# Fitting a minibinder to the putative N-acetyltransferase YjcK

The chemical problem at this site on YjcK, a putative bacterial N-acetyltransferase, is its mixed surface. A loop presents greasy side chains alongside polar backbone groups, while aromatic and charged residues lie nearby. A binder has to cover the nonpolar parts without stranding polar groups away from water.

Target sequence: MRSVNIHIRDLSVDDAAGLLQLQIENRDFFESYAPTRTDEFYTMEGQLKRIQKQAEDRKNDQAYNFGIFTNTDNMLVGTVSLFHVMRGPLQSAYIGYDLDQKSNGRGYTTEAVRLVVDHGFNTLKLHRIEAGAMTHNIASIRVLEKAGFQKEGIARQNVHINGKWEDHQTLAILNPYS

Starting 72-residue minibinder: MSEPERVRRAYAENGGRLRARVRADDPESIARFRRLHRLFRAAFAEVGPEDMRIVSTEKDGVVIYELSLRDQ

The predicted pose of the binder on its target:
Amino acid sequence: MRSVNIHIRDLSVDDAAGLLQLQIENRDFFESYAPTRTDEFYTMEGQLKRIQKQAEDRKNDQAYNFGIFTNTDNMLVGTVSLFHVMRGPLQSAYIGYDLDQKSNGRGYTTEAVRLVVDHGFNTLKLHRIEAGAMTHNIASIRVLEKAGFQKEGIARQNVHINGKWEDHQTLAILNPYS
Amino acid sequence: MSEPERVRRAYAENGGRLRARVRADDPESIARFRRLHRLFRAAFAEVGPEDMRIVSTEKDGVVIYELSLRDQ
Repeated sequence: MRSVNIHIRDLSVDDAAGLLQLQIENRDFFESYAPTRTDEFYTMEGQLKRIQKQAEDRKNDQAYNFGIFTNTDNMLVGTVSLFHVMRGPLQSAYIGYDLDQKSNGRGYTTEAVRLVVDHGFNTLKLHRIEAGAMTHNIASIRVLEKAGFQKEGIARQNVHINGKWEDHQTLAILNPYS
Repeated sequence: MSEPERVRRAYAENGGRLRARVRADDPESIARFRRLHRLFRAAFAEVGPEDMRIVSTEKDGVVIYELSLRDQ
């Protein structure tokens, strides 16, 4: 799936080294907005296991994980995912993403979110995609709003991050054709 | 005991899984599942979302959502 500056695709075992490097270089930055990962996560074996889990989840309609790549250099600069896929009367999922901090401010995350939303609605036939961002993570909230998400409320103290129960802005986007 | 603590206990007592039965024509069943999912995420907030698992299965107009943690 391709946009103006980036494209997204499934990660394979050939991407494991690039994915590991992304995680190591951004460890402090990513963990400032999410629960901490285990030490195994920051190993080659950990990222290989993660990629295999992603392939199984995609096969079983449980999650859809993508790498974000620049069109110029085919460099892995981030990830974007649909997870907690809920079928039946919900037809919904959550969206999450991370971008290399050196690549911030270039609209890449907004492009990636738009691609995944289009995929979720047109290919996966979801009705609703949900997101949560820490209330002080203004950049993430702006990305979601630029991609067409609307604020729905505040989830009070719903995630324990770095020793604190953090509030999250909840947002969603609806499929106009479902 | 808080609602998240009750969810942790129920999770352990049910062999490491929680289930909800949902029907499209029963808005209360949908609301109960949405609350259970929210409380499950709060009860295990230290676990990232990719290490939580939701499986949806449908039979005879009923959807069973099963929540669990992946082995880490």

All structures and binding effects described here were computed, not measured. Each variant was built on and compared with the best design so far, called the template.

## The target loop and its neighbouring aromatics

The predicted verdict on tyrosine 65 to tryptophan was reduced binding. From the binder's third strand, Tyr65 had rested against target Met86, Arg87 and Leu90 and hydrogen-bonded to the Arg87 backbone. Tryptophan kept the hydrophobic neighbours but lost Arg87, suggesting that a larger ring could not replace a well-placed hydroxyl. Contacts also shifted elsewhere, including loss of the hydrogen bond from binder Arg41 to target Tyr94.

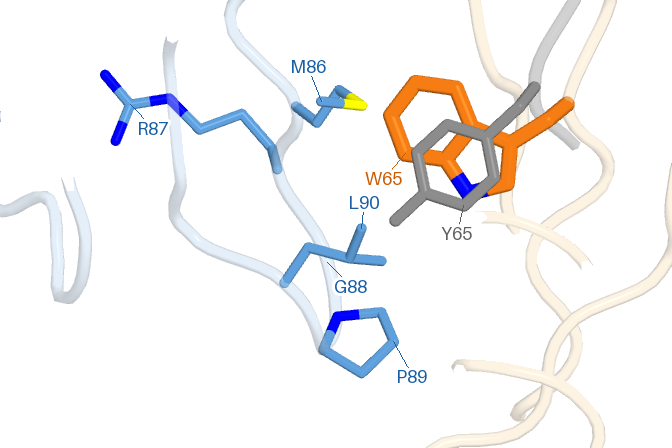
Tyrosine 65 to tryptophan, with the old side chain gray, the new one orange, and target Met86 through Leu90 blue. Only one of the repeated predictions is pictured each time, with dashes for its possible hydrogen bonds; the text follows the consensus of the predictions, so the two can differ.

The arginine 41 to phenylalanine substitution was roughly neutral for predicted affinity. This position in the binder's second helix gave up its packing and hydrogen bond with target Tyr94 and leaned on target His84 instead. Either that bond was worth little, or the new ring contact compensated.

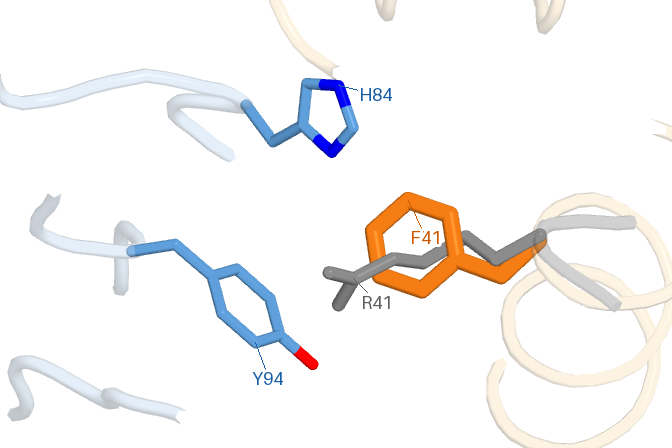
Arginine 41 to phenylalanine, with target His84 and Tyr94.

Carrying asparagine 14 to glycine and valine 63 to proline, the design was predicted to bind far more weakly than the template. Binder position 14 had no steady target contact either way, and position 63 still touched target Pro89, although binder Ile30 no longer did. Glycine can loosen a helix and proline can disrupt a strand, so damage to the fold was plausible, but neither substitution was tested alone.

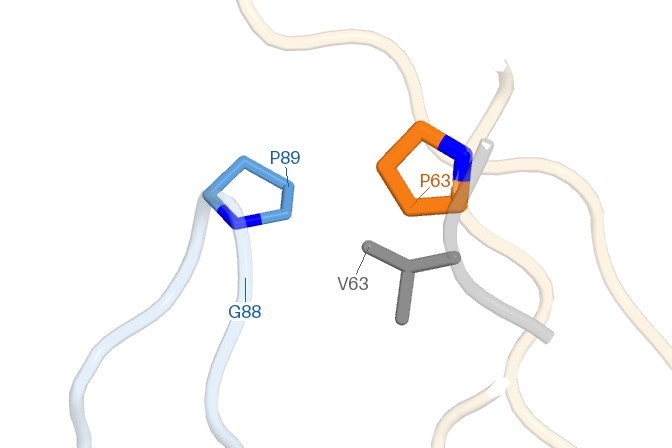
Valine 63 to proline, with target Gly88 and Pro89.

## The basic patch

The glutamate 50 to arginine variant's modelled grip was about as tight as before. In a binder loop, Glu50 had formed salt bridges with target Arg37 and Arg50. The incoming arginine faced those like charges, but it also reached target Phe83 and paired with target Asp98, while binder Asp51 picked up target Arg37. These new partners may have offset the repulsion.

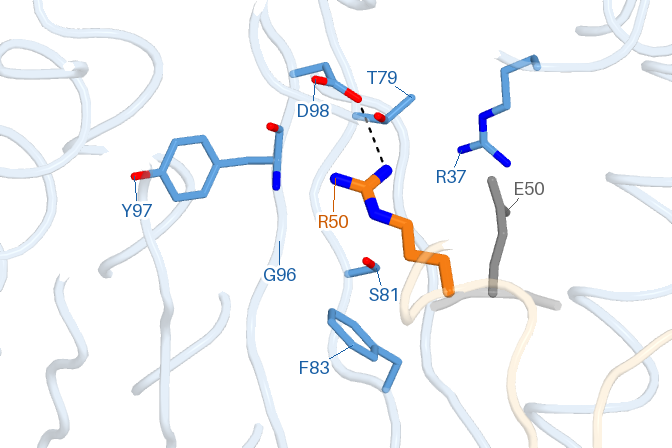
Glutamate 50 to arginine, with target residues including Arg37, Phe83 and Asp98.

When the binder took on glutamate 50 to aspartate, its predicted engagement was impaired. The shorter acid kept its salt bridge to target Arg37 but lost target Arg50. Since charge reversal had been tolerated, reach seemed to matter more here than the sign of the charge.

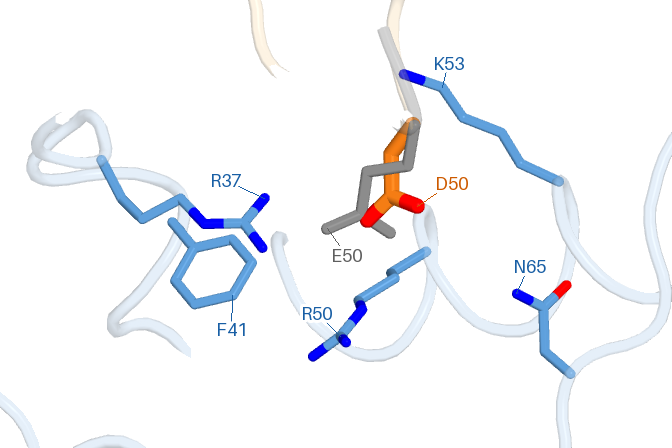
Glutamate 50 to aspartate, with target residues including Arg37, Arg50 and Lys53.

## The binder's strands and adjoining loops

The tyrosine 65 to glutamate mutant showed diminished binding in the prediction. Glutamate only grazed target Arg87 and Leu90, giving up the backbone hydrogen bond and the contact with target Met86. A flexible acid was apparently a poor stand-in for a ring on this greasy stretch.

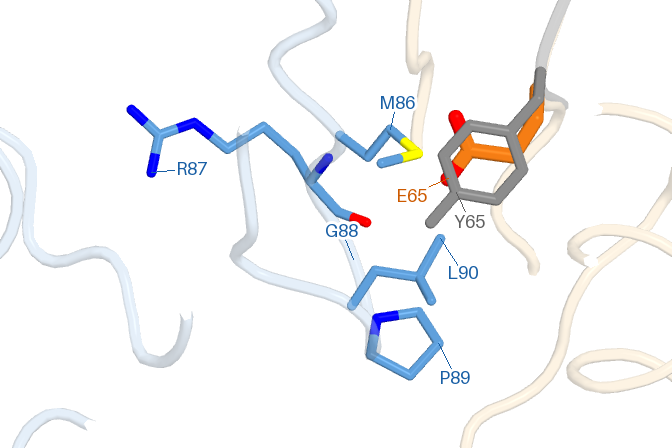
Tyrosine 65 to glutamate, with target Met86 through Leu90.

For isoleucine 54 to glutamate, the computed verdict was greatly reduced binding. This second-strand position still lay against target His84 and Met86 and even gained a hydrogen bond to His84. However, the backbone hydrogen bond between binder Pro49 and target His84 disappeared, as did the bond from binder Ser56 to the target Arg87 backbone. Partly burying a charge probably cost more than the new bond repaid.

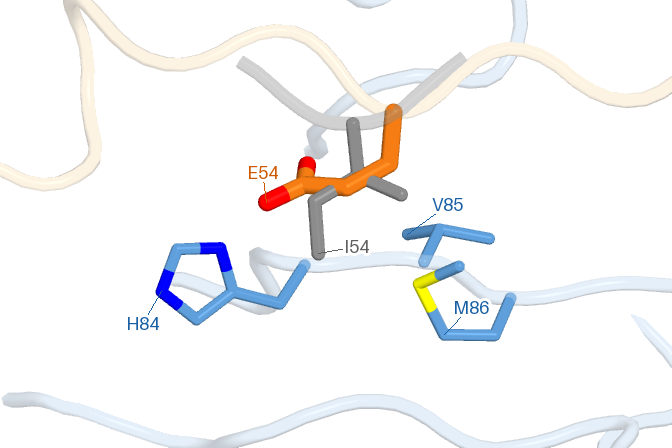
Isoleucine 54 to glutamate, with target His84, Val85 and Met86.

Together, tyrosine 65 to isoleucine and arginine 70 to asparagine sharply reduced predicted affinity. Binder Ile65 merely brushed target Leu90. Near the binder's C-terminus, Asn70 stayed against target Lys53 but lacked arginine's salt bridge to target Asp57. The result fitted the earlier losses at position 65, though the blame could not be divided.

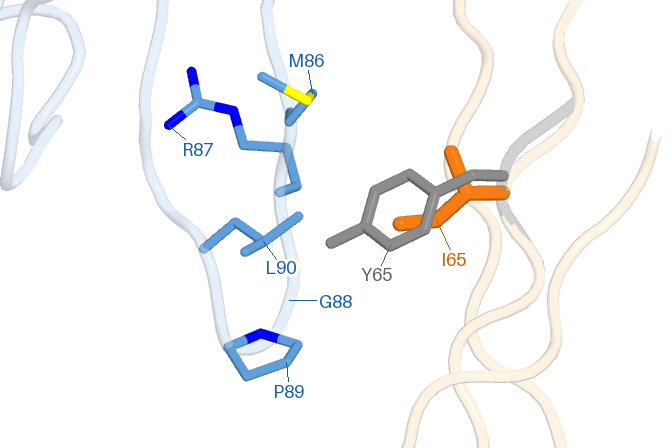
Tyrosine 65 to isoleucine, with target Met86 through Leu90.

With aspartate 51 to alanine and arginine 53 to glutamate, the design was expected to be a weaker binder than the template. Alanine removed the binder loop's salt bridge to target Lys53, while binder position 53 only skimmed target Gln62 before and after. The lost bridge was the visible change, but the charge reversal could also have contributed.

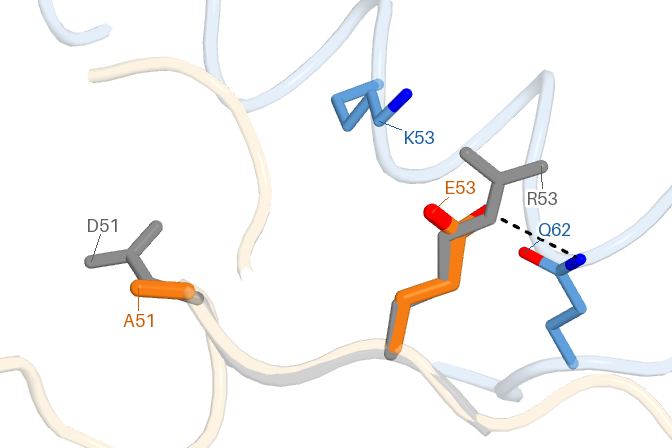
Arginine 53 to glutamate and aspartate 51 to alanine, with target Lys53 and Gln62.

The variant combining glutamate 50 to methionine and isoleucine 54 to leucine had a predicted grip much like the template's. Binder Met50 exchanged salt bridges for packing against target Phe83 and Gly96, again suggesting that a long side chain could find other partners. Binder Leu54 kept a nonpolar surface against target His84 and Met86. The starting design remained the template.

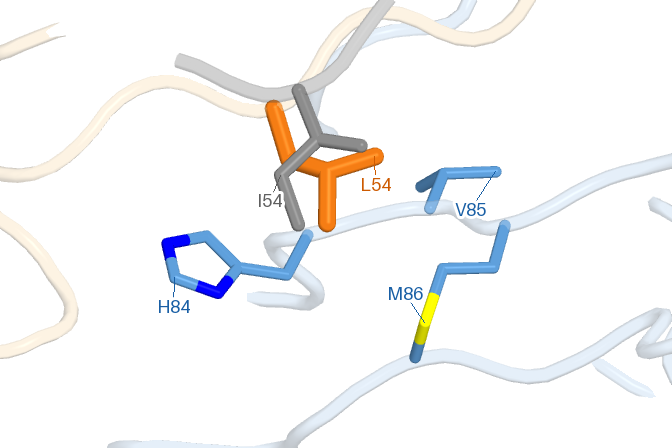
Isoleucine 54 to leucine, with target His84, Val85 and Met86.

## The rim of the interface

Once the binder took on alanine 45 to serine and arginine 70 to tyrosine, its computed engagement was enhanced. In a binder loop, Ser45 kept alanine's contact with target Trp165 and added target Val159. Binder Tyr70 lay against target Lys53 without arginine's like charge, and it replaced the salt bridge with hydrogen bonds to target Asp57 and Gln62. Either substitution could have supplied the gain, and both were carried into the new template.

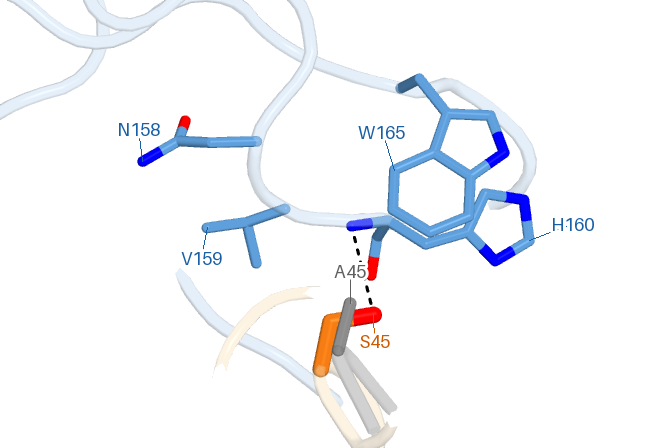
Alanine 45 to serine, with target Asn158, Val159, His160 and Trp165.

In the mutant with glycine 48 to leucine and glutamate 58 to lysine, predicted binding was preserved. Binder Leu48 settled against target Pro35 and Arg37, where glycine had hardly reached Pro35, and binder position 58 lost its faint contact with target Gly88. The added packing brought no clear net benefit, and neither substitution was kept.

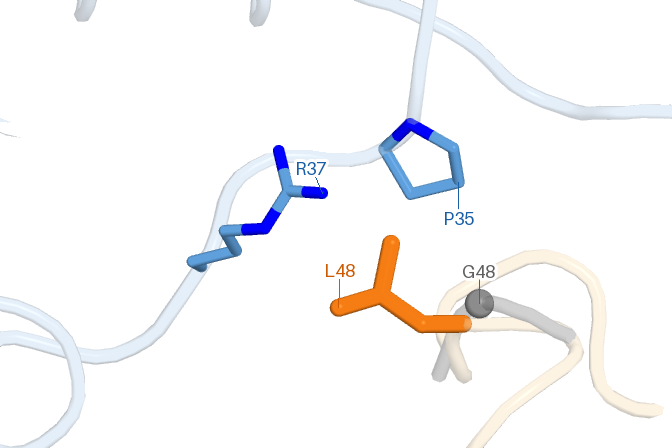
Glycine 48 to leucine, with target Pro35 and Arg37.

## Around target His84 and Met86

The modelled verdict on isoleucine 54 to valine was improved binding, and this variant became the template. Both side chains touched target His84 and Met86, so the contacts did not explain the gain. Valine keeps the nonpolar, beta-branched shape that suits a strand, and its smaller size may have fitted more comfortably than isoleucine or leucine.

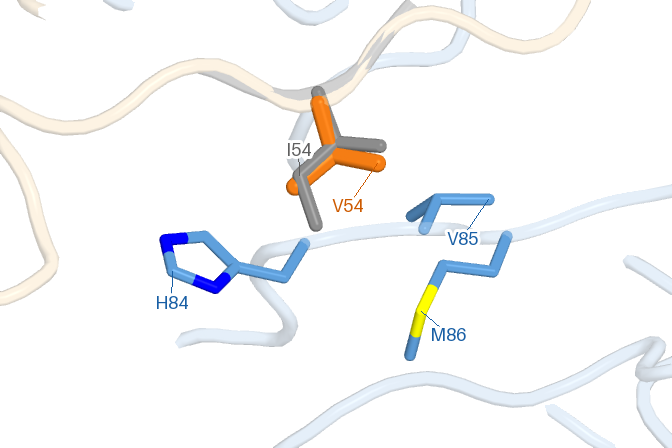
Isoleucine 54 to valine, with target His84, Val85 and Met86.

The methionine 52 to isoleucine substitution enhanced predicted affinity and joined the template. Binder Ile52 stayed against target His84 and added a backbone hydrogen bond to it, perhaps because beta branching steadied the second strand. Binder Arg53 also took over from binder Tyr70 in hydrogen-bonding to target Gln62, while binder His37 lost its packing against target His84.

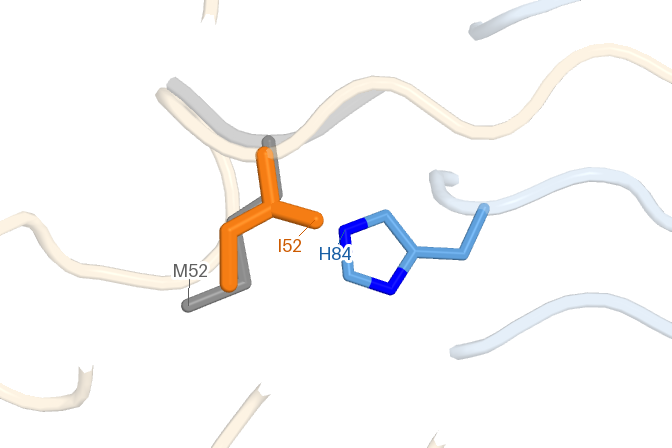
Methionine 52 to isoleucine, with target His84.

Carrying phenylalanine 33 to tyrosine, the design was predicted to bind about as well as the template. Either ring, projecting from the binder's second helix, covered target Met86 and Leu90. The hydroxyl found no hydrogen-bonding partner on the target, and binder Val22 lost contact with target Pro89. Phenylalanine was retained.

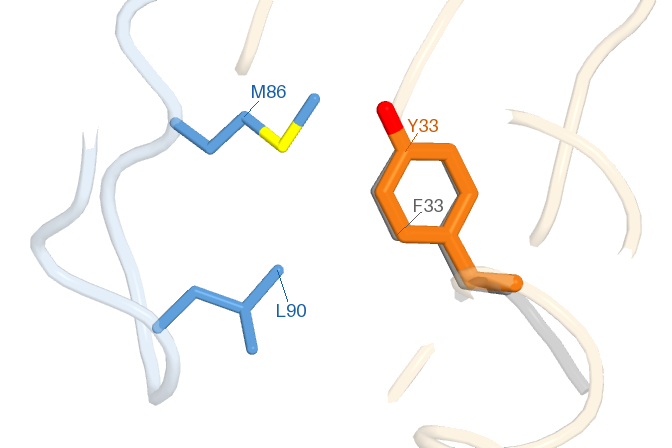
Phenylalanine 33 to tyrosine, with target Met86 and Leu90.

## The whole interface

The best design combined alanine 45 to serine, methionine 52 to isoleucine, isoleucine 54 to valine and arginine 70 to tyrosine. Its predicted binding was far better than that of the starting design, and its interface was modelled with confidence.

Final sequence: MSEPERVRRAYAENGGRLRARVRADDPESIARFRRLHRLFRAAFSEVGPEDIRVVSTEKDGVVIYELSLYDQ

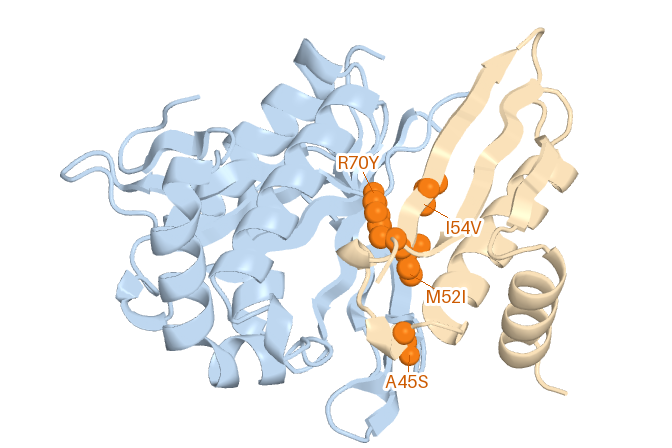
The final complex, with the target pale blue, the binder pale orange, and side chains that differ from the start as orange spheres.

The predictions favored a binder that covered the target loop from His84 to Leu90 while hydrogen-bonding along it. Binder Tyr65 did both jobs, and every variant that replaced it fared worse. Nonpolar, beta-branched residues suited the binder's second strand, with isoleucine at 52 and valine at 54, while position 33 accepted phenylalanine or tyrosine. Binder His37, Pro49 and Ser56 also bonded to this loop, though they were never varied.

Farther out on the binder, the predictions favored Ser45 and Tyr70 as a pair, preferred a long side chain at 50, and tolerated arginine or phenylalanine at 41. They argued against an acid at 54, a shortened acid at 50, the pairing of Ala51 with Glu53, and the combination of glycine at helix position 14 with proline at strand position 63.